# Mutating a minibinder against a Methanobrevibacter protein

The target is the plant O-methyltransferase dimerisation domain-containing protein from Methanobrevibacter, or possibly one domain of it.

Target sequence: MDEEKANLIAYVKSGKNRLKVLEIIKKHKKLVFASDIADEVGIRVNHMGTLLRELAEKGLLNNPNPSNKRQKLYQISEKGKEILNYFKE

Starting binder sequence: SAADELIRRTKQMLRDIGRSLRELLSDPRYNRARGINAPRIARQFERWARRNLAAALRRAEEIRRQQ

Nothing here is measured in a lab: every structure is predicted, and every effect is a model's judgment of the interface.

## 1. Positions 24 and 61

What happens when the binder's leucine 24 changes to isoleucine and glutamate 61 to alanine? Leu24, in helix 1, rests against the target's Phe33 and Leu73, while Glu61, in helix 3, has no lasting contact.

The mutant scores below the starting design, which remains the incumbent, the best so far. Ile24 keeps the target's Phe33 but trades Leu73 for Leu31, and the binder's Tyr30 and Trp48 pick up target Phe33 and Asn62, respectively. These contacts do not clearly explain the predicted loss.

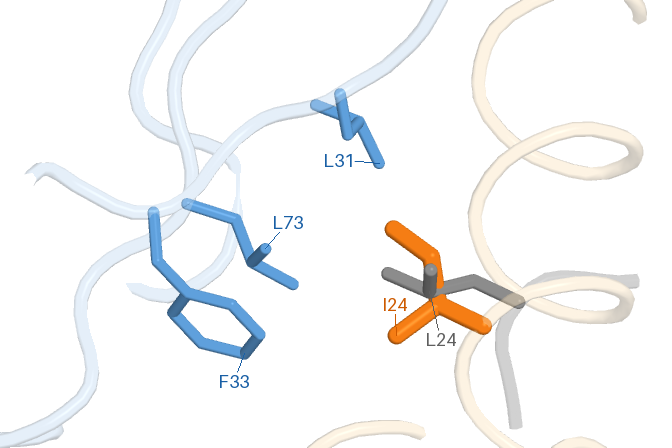
Leucine 24 to isoleucine beside target Leu31, Phe33 and Leu73, with the old side chain gray, the new one orange and target residues blue. Here and below, any dashes link polar atoms that lie close in one sampled model; the text follows the consensus of the predictions, so the two can differ.

## 2. Positions 20 and 24

How does helix 1 respond to serine 20 to proline and leucine 24 to phenylalanine? Ser20 lies against the target's Leu31 and hydrogen-bonds to its backbone, and Leu24 meets target Phe33 and Leu73.

This mutant is far less likely to bind, by the model, which cannot place it with confidence. Proline lacks serine's hydroxyl and disrupts helices, while phenylalanine may crowd the site, so either could be responsible.

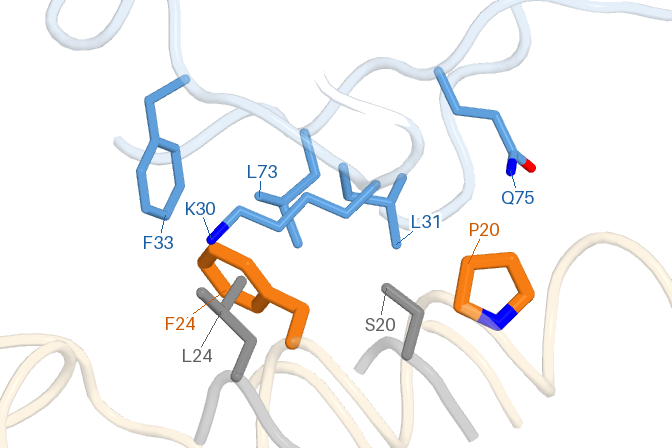
Serine 20 to proline and leucine 24 to phenylalanine, with target Lys30, Leu31, Phe33, Leu73 and Gln75.

## 3. Positions 24, 40 and 41

What if leucine 24 to isoleucine comes with arginine 40 to glutamate and isoleucine 41 to methionine? Leu24 sits on the target's Phe33 and Leu73. In helix 3, Arg40 holds no contact, and Ile41 only grazes target Asn65, Asn68, Gln71 and Leu73.

The combination is predicted to be beneficial and becomes the incumbent. Ile24 now meets target Leu31 and Leu73, and Met41 settles against Gln71, which loses its hydrogen bond to the binder's Gly35 backbone. Glu40 stays clear. Methionine's longer reach may help, but no mutation is isolated. Since Ile24 also appeared in a predicted loss, the accompanying mutations seem to matter.

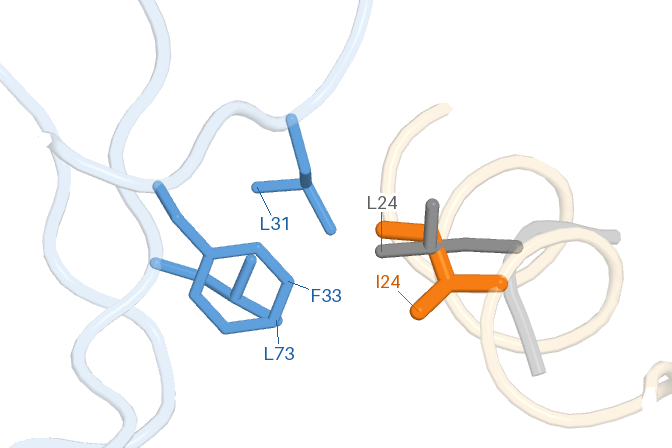
Leucine 24 to isoleucine, with target Leu31, Phe33 and Leu73.

## 4. Position 13

What comes of changing methionine 13 to phenylalanine? This helix 1 residue just brushes the target's Asn62.

The mutant is predicted to bind worse and is dropped. Phe13 does press against Asn62, but the binder's Gln44 loses its hydrogen bond to target Ser67. A rigid ring may shift how the binder sits along this polar loop, so an added contact need not be an improvement.

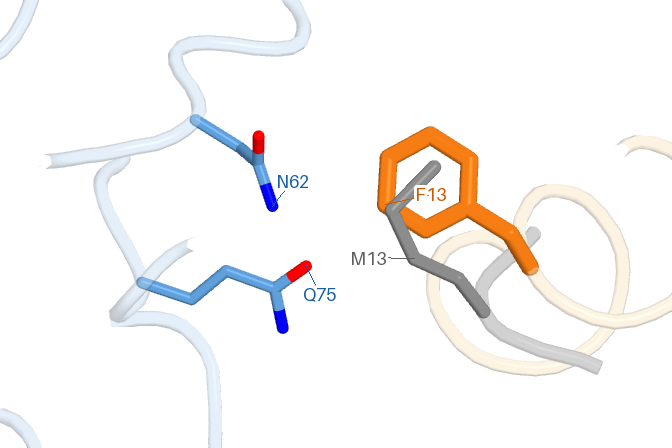
Methionine 13 to phenylalanine, with target Asn62 and Gln75.

## 5. Positions 52 and 57

What do asparagine 52 to glutamine and leucine 57 to glutamate do? Both lie in helix 3, without a stable hold on the target.

The pair brings a predicted gain and joins the incumbent. Neither new residue engages the target, so contacts offer no explanation. Glutamine generally suits helices better than asparagine, and glutamate tolerates solvent better than leucine, so the benefit may lie within the binder.

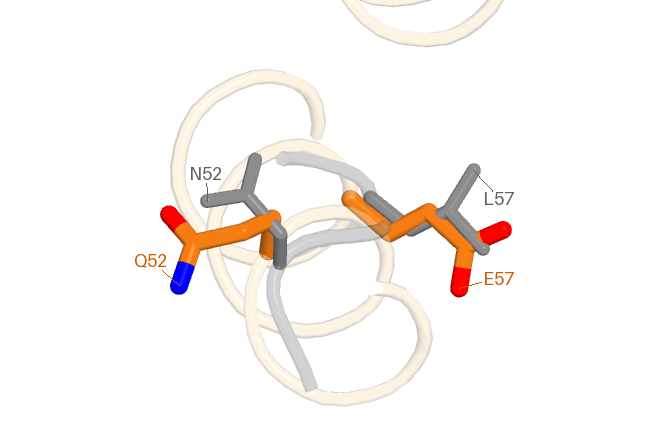
Asparagine 52 to glutamine and leucine 57 to glutamate, with no target residue near enough to show.

## 6. Positions 30 and 54

How does the design fare with tyrosine 30 to glutamine and alanine 54 to glutamate? In the incumbent, Tyr30 of helix 2 leans on the target's Phe33, while Ala54 of helix 3 is out of contact.

The change is predicted to be neutral, and the incumbent stays. Gln30 only skims Phe33, and Glu54 makes no lasting contact. The ring at position 30 seems dispensable, perhaps because other binder residues also cover Phe33.

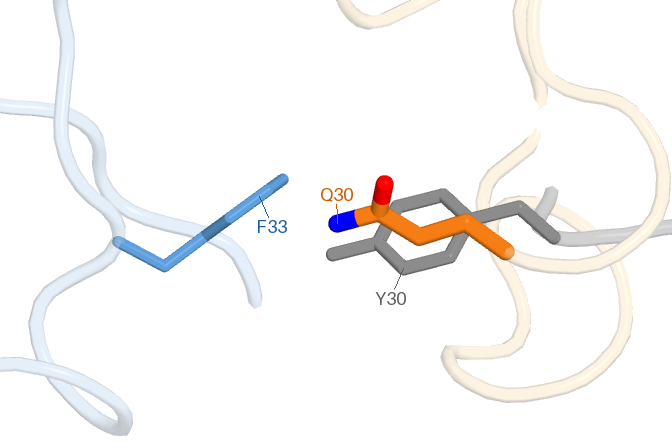
Tyrosine 30 to glutamine, with target Phe33.

## 7. Positions 36 and 48

What follows from isoleucine 36 to valine and tryptophan 48 to phenylalanine? Ile36, in a binder loop, contacts the target's Phe33 and Gln71. Trp48, in helix 3, spans target Asn62, Asn63, Pro64 and Pro66, and hydrogen-bonds to the Asn63 backbone.

The result is a large predicted loss. Val36 hardly reaches its former partners, and Phe48 keeps only Asn63 and Pro64, with no ring NH to donate the hydrogen bond. Both smaller side chains probably leave gaps, though their shares cannot be separated.

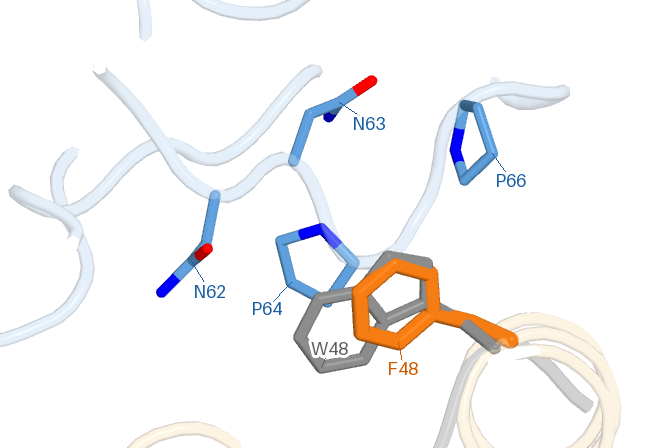
Tryptophan 48 to phenylalanine, with target Asn62, Asn63, Pro64 and Pro66.

## 8. Positions 17, 35 and 48

What about isoleucine 17 to threonine, glycine 35 to leucine and tryptophan 48 to aspartate? Ile17, in helix 1, nestles among the target's Leu31, Pro64 and Gln75. Gly35, in the loop, grazes target Gln71, and Trp48 covers the target loop around Pro64.

This mutant scores far below the incumbent. New hydrogen bonds link binder Thr17, Asp48 and Tyr30 to target Gln75, Ser67 and Asp36, respectively, while Leu35 still only grazes Gln71. However, Asp48 and the binder's Phe45 are both off target Pro64, and Ile24 leaves target Phe33 and Leu73. The polar gains apparently cannot replace the lost nonpolar packing.

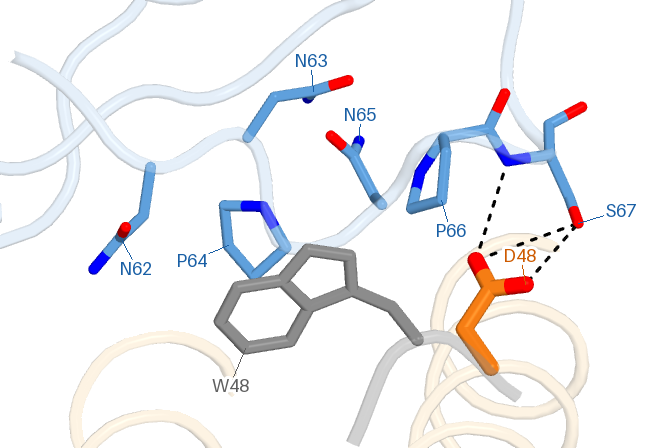
Tryptophan 48 to aspartate, with target Asn62, Asn63, Pro64, Asn65, Pro66 and Ser67.

## 9. Positions 30 and 45

What is the effect of tyrosine 30 to lysine and phenylalanine 45 to glutamine? Tyr30 touches the target's Phe33, and Phe45, in helix 3, lies on target Pro64.

The pair is predicted to be deleterious. Lys30 lets go of Phe33, Gln45 scarcely meets Pro64, and the binder's Arg34 loses its hydrogen bond to target Ser35. Replacing Tyr30 was tolerated earlier, which casts suspicion on losing Phe45, although lysine could carry its own cost.

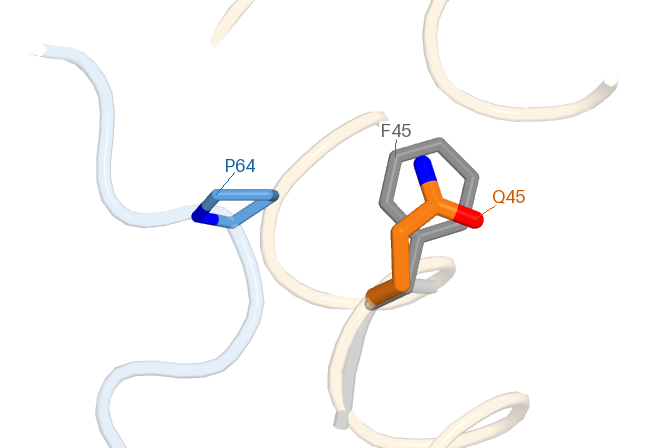
Phenylalanine 45 to glutamine, with target Pro64.

## 10. Position 14

What happens with leucine 14 to isoleucine? Leu14 belongs to helix 1 and has no persistent target contact.

The mutant is predicted to bind better and takes over as incumbent. Ile14 also stays off the target, and the binder's Trp48 even loses touch with target Asn62. The contacts do not account for this, though altered packing within the binder might.

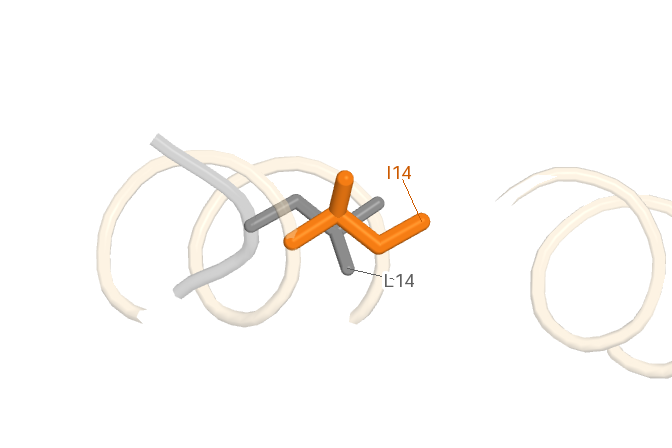
Leucine 14 to isoleucine, with no target residue near enough to show.

## 11. Positions 13 and 34

How do methionine 13 to leucine and arginine 34 to glutamine play out? Met13 brushes the target's Asn62. Arg34, in helix 2, lies against target Phe33, hydrogen-bonds to Ser35 and forms a salt bridge with Asp36, while its backbone bonds to Gln71.

By the model, this mutant is much less likely to bind. Gln34 retains only the backbone bond. Leu13 grazes target Asn62 and Gln75, and the binder's Ile17 slips off Asn62. Losing arginine's charge and reach is the likelier cause, though this pair cannot establish it.

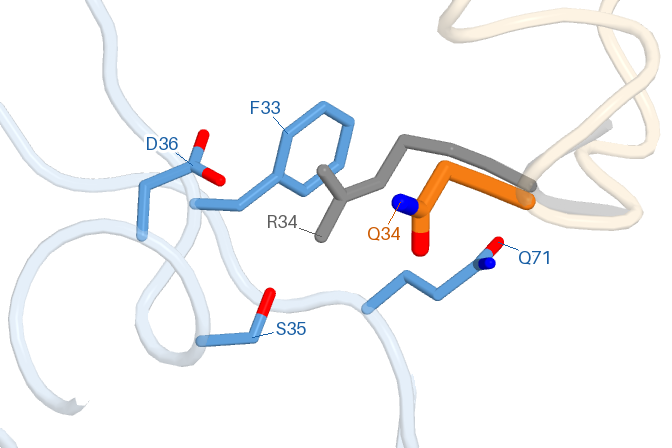
Arginine 34 to glutamine, with target Phe33, Ser35, Asp36 and Gln71.

## 12. Position 34

What does arginine 34 to phenylalanine do by itself? Arg34 engages the target's Phe33, Ser35, Asp36 and Gln71.

It scores far below the incumbent. Only the backbone bond to Gln71 survives, and the binder's Gln44 moves its hydrogen bond from target Asn68 to Ser67. This single mutation shows that position 34 matters, probably because arginine can both lie along an aromatic ring and pair with a carboxylate.

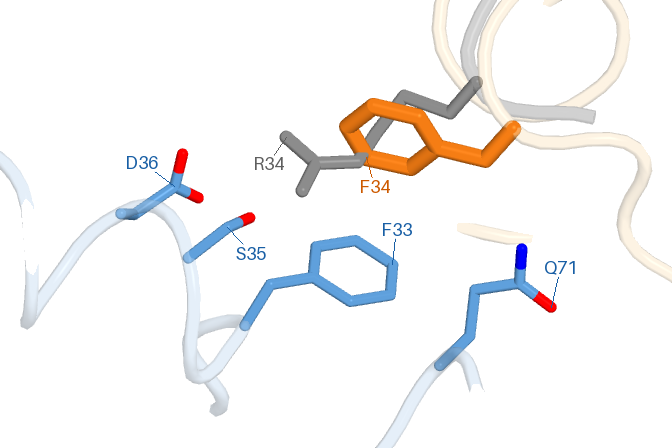
Arginine 34 to phenylalanine, with target Phe33, Ser35, Asp36 and Gln71.

## 13. Position 29

What if arginine 29 changes to glycine? This helix 2 residue has no regular partner on the target.

The model sees essentially no change, so the incumbent keeps Arg29. Gly29 makes no contact either. Unlike Arg34, this arginine seems to contribute little to the interface.

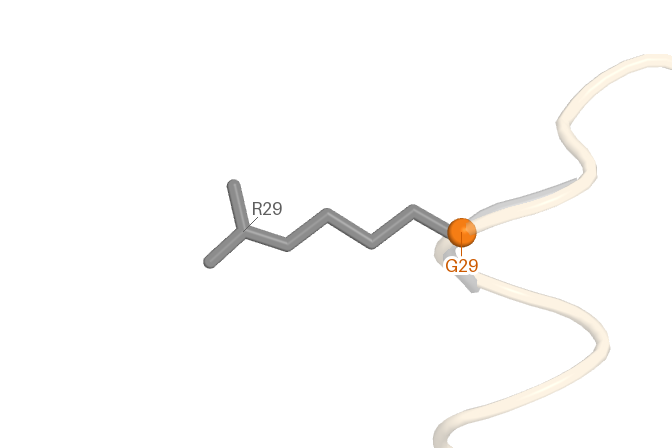
Arginine 29 to glycine, with no target residue near enough to show.

## 14. Positions 34, 36 and 48

What results from arginine 34 to glutamine, isoleucine 36 to threonine and tryptophan 48 to tyrosine? Arg34 holds the target's Phe33, Ser35, Asp36 and Gln71, and Ile36 also touches Phe33. Trp48 covers target Asn63, Pro64 and Pro66 and bonds to the Asn63 backbone.

The trio is predicted to be strongly deleterious. Gln34 keeps everything but the salt bridge, and Thr36 still meets Phe33. Tyr48 loses Pro66 and the backbone bond. Added packing elsewhere, including binder Met41 on target Phe33, apparently cannot compensate for the missing charge and the smaller ring.

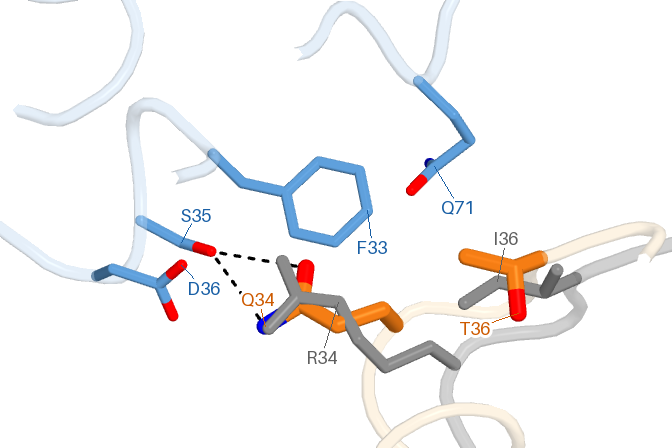
Arginine 34 to glutamine and isoleucine 36 to threonine, with target Phe33, Ser35, Asp36 and Gln71.

## 15. Position 61

How does glutamate 61 to alanine behave alone? Glu61, late in helix 3, makes no sustained target contact.

The mutation is predicted to be neutral and is not kept. Ala61 likewise stays clear. This hints that Ile24 contributed to the first mutant's predicted loss, although the surrounding sequence has since changed.

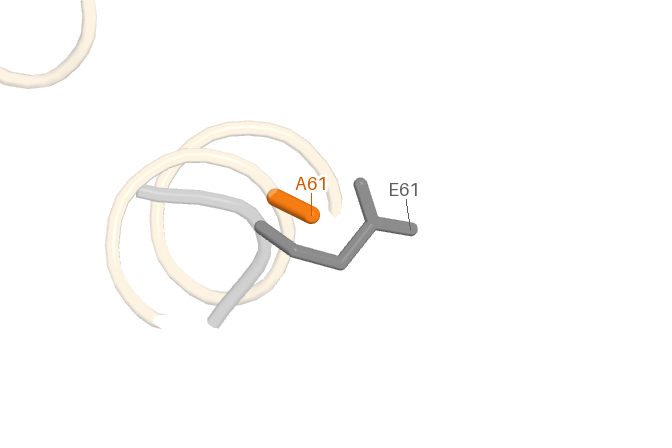
Glutamate 61 to alanine, with no target residue near enough to show.

## 16. Positions 34 and 47

What do arginine 34 to tyrosine and arginine 47 to histidine bring? Arg34 contacts the target's Phe33, Ser35, Asp36 and Gln71, while Arg47, in helix 3, skims target Ser67.

The mutant is predicted to bind worse, so the incumbent stands. Tyr34 rests on Phe33 and Gln71, keeps the backbone bond and hydrogen-bonds to Asp36, but loses Ser35. His47 has no lasting contact. Tyrosine's hydroxyl may partly replace the salt bridge, which would fit a milder predicted loss than with phenylalanine.

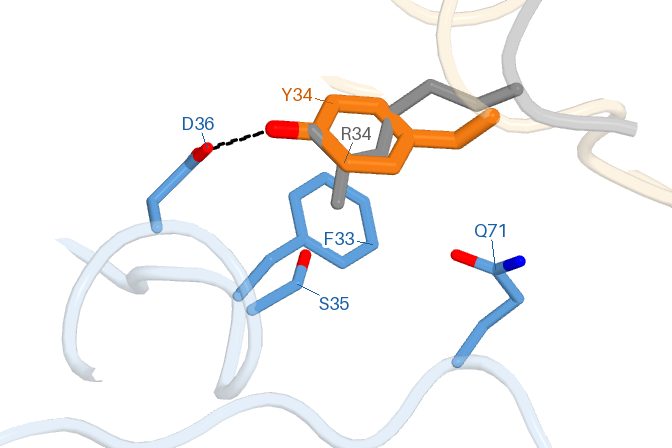
Arginine 34 to tyrosine, with target Phe33, Ser35, Asp36 and Gln71.

## What the predictions favor

The best design comes from mutant 10 and carries Ile14, Ile24, Glu40, Met41, Gln52 and Glu57. It scores far above the start, with a confidently predicted interface.

Final binder sequence: SAADELIRRTKQMIRDIGRSLREILSDPRYNRARGINAPEMARQFERWARRQLAAAERRAEEIRRQQ

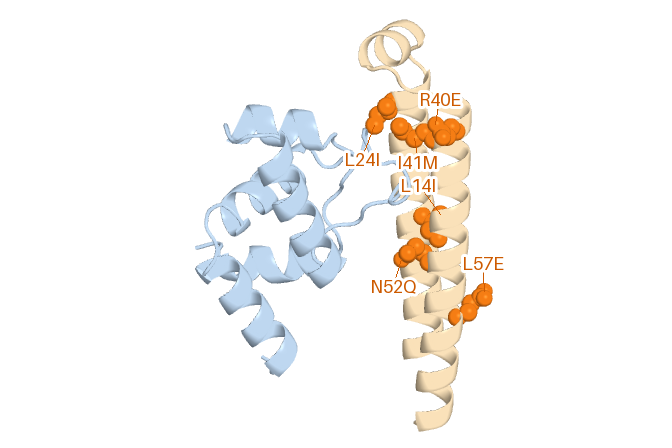
The final complex, with the target pale blue, the binder pale orange and side chains that differ from the start as orange spheres.

The predictions favor nonpolar cover for the target's Leu31, Phe33 and Leu73, supplied by the binder's Ile17, Leu21, Ile24 and Ile36. Polar contacts accompany it: binder Ser20 bonds to the target's Leu31 backbone, Glu23 pairs with target Lys30, and Gln44 bonds to target Asn68.

Two binder positions stand out. Position 34 favors arginine, long enough to lie on target Phe33 and positively charged to pair with Asp36. Position 48 appears to favor tryptophan, which covers target Pro64 and Pro66 and bonds to the Asn63 backbone, though it was only replaced alongside other residues.

The model disfavors an uncharged residue at 34 and phenylalanine at 13. Less certainly, it argues against smaller side chains at 36 and 48, a polar one at 45, and proline at 20 combined with a ring at 24. Positions away from the target also deserve attention, since mutations there bring predicted gains without adding any contact.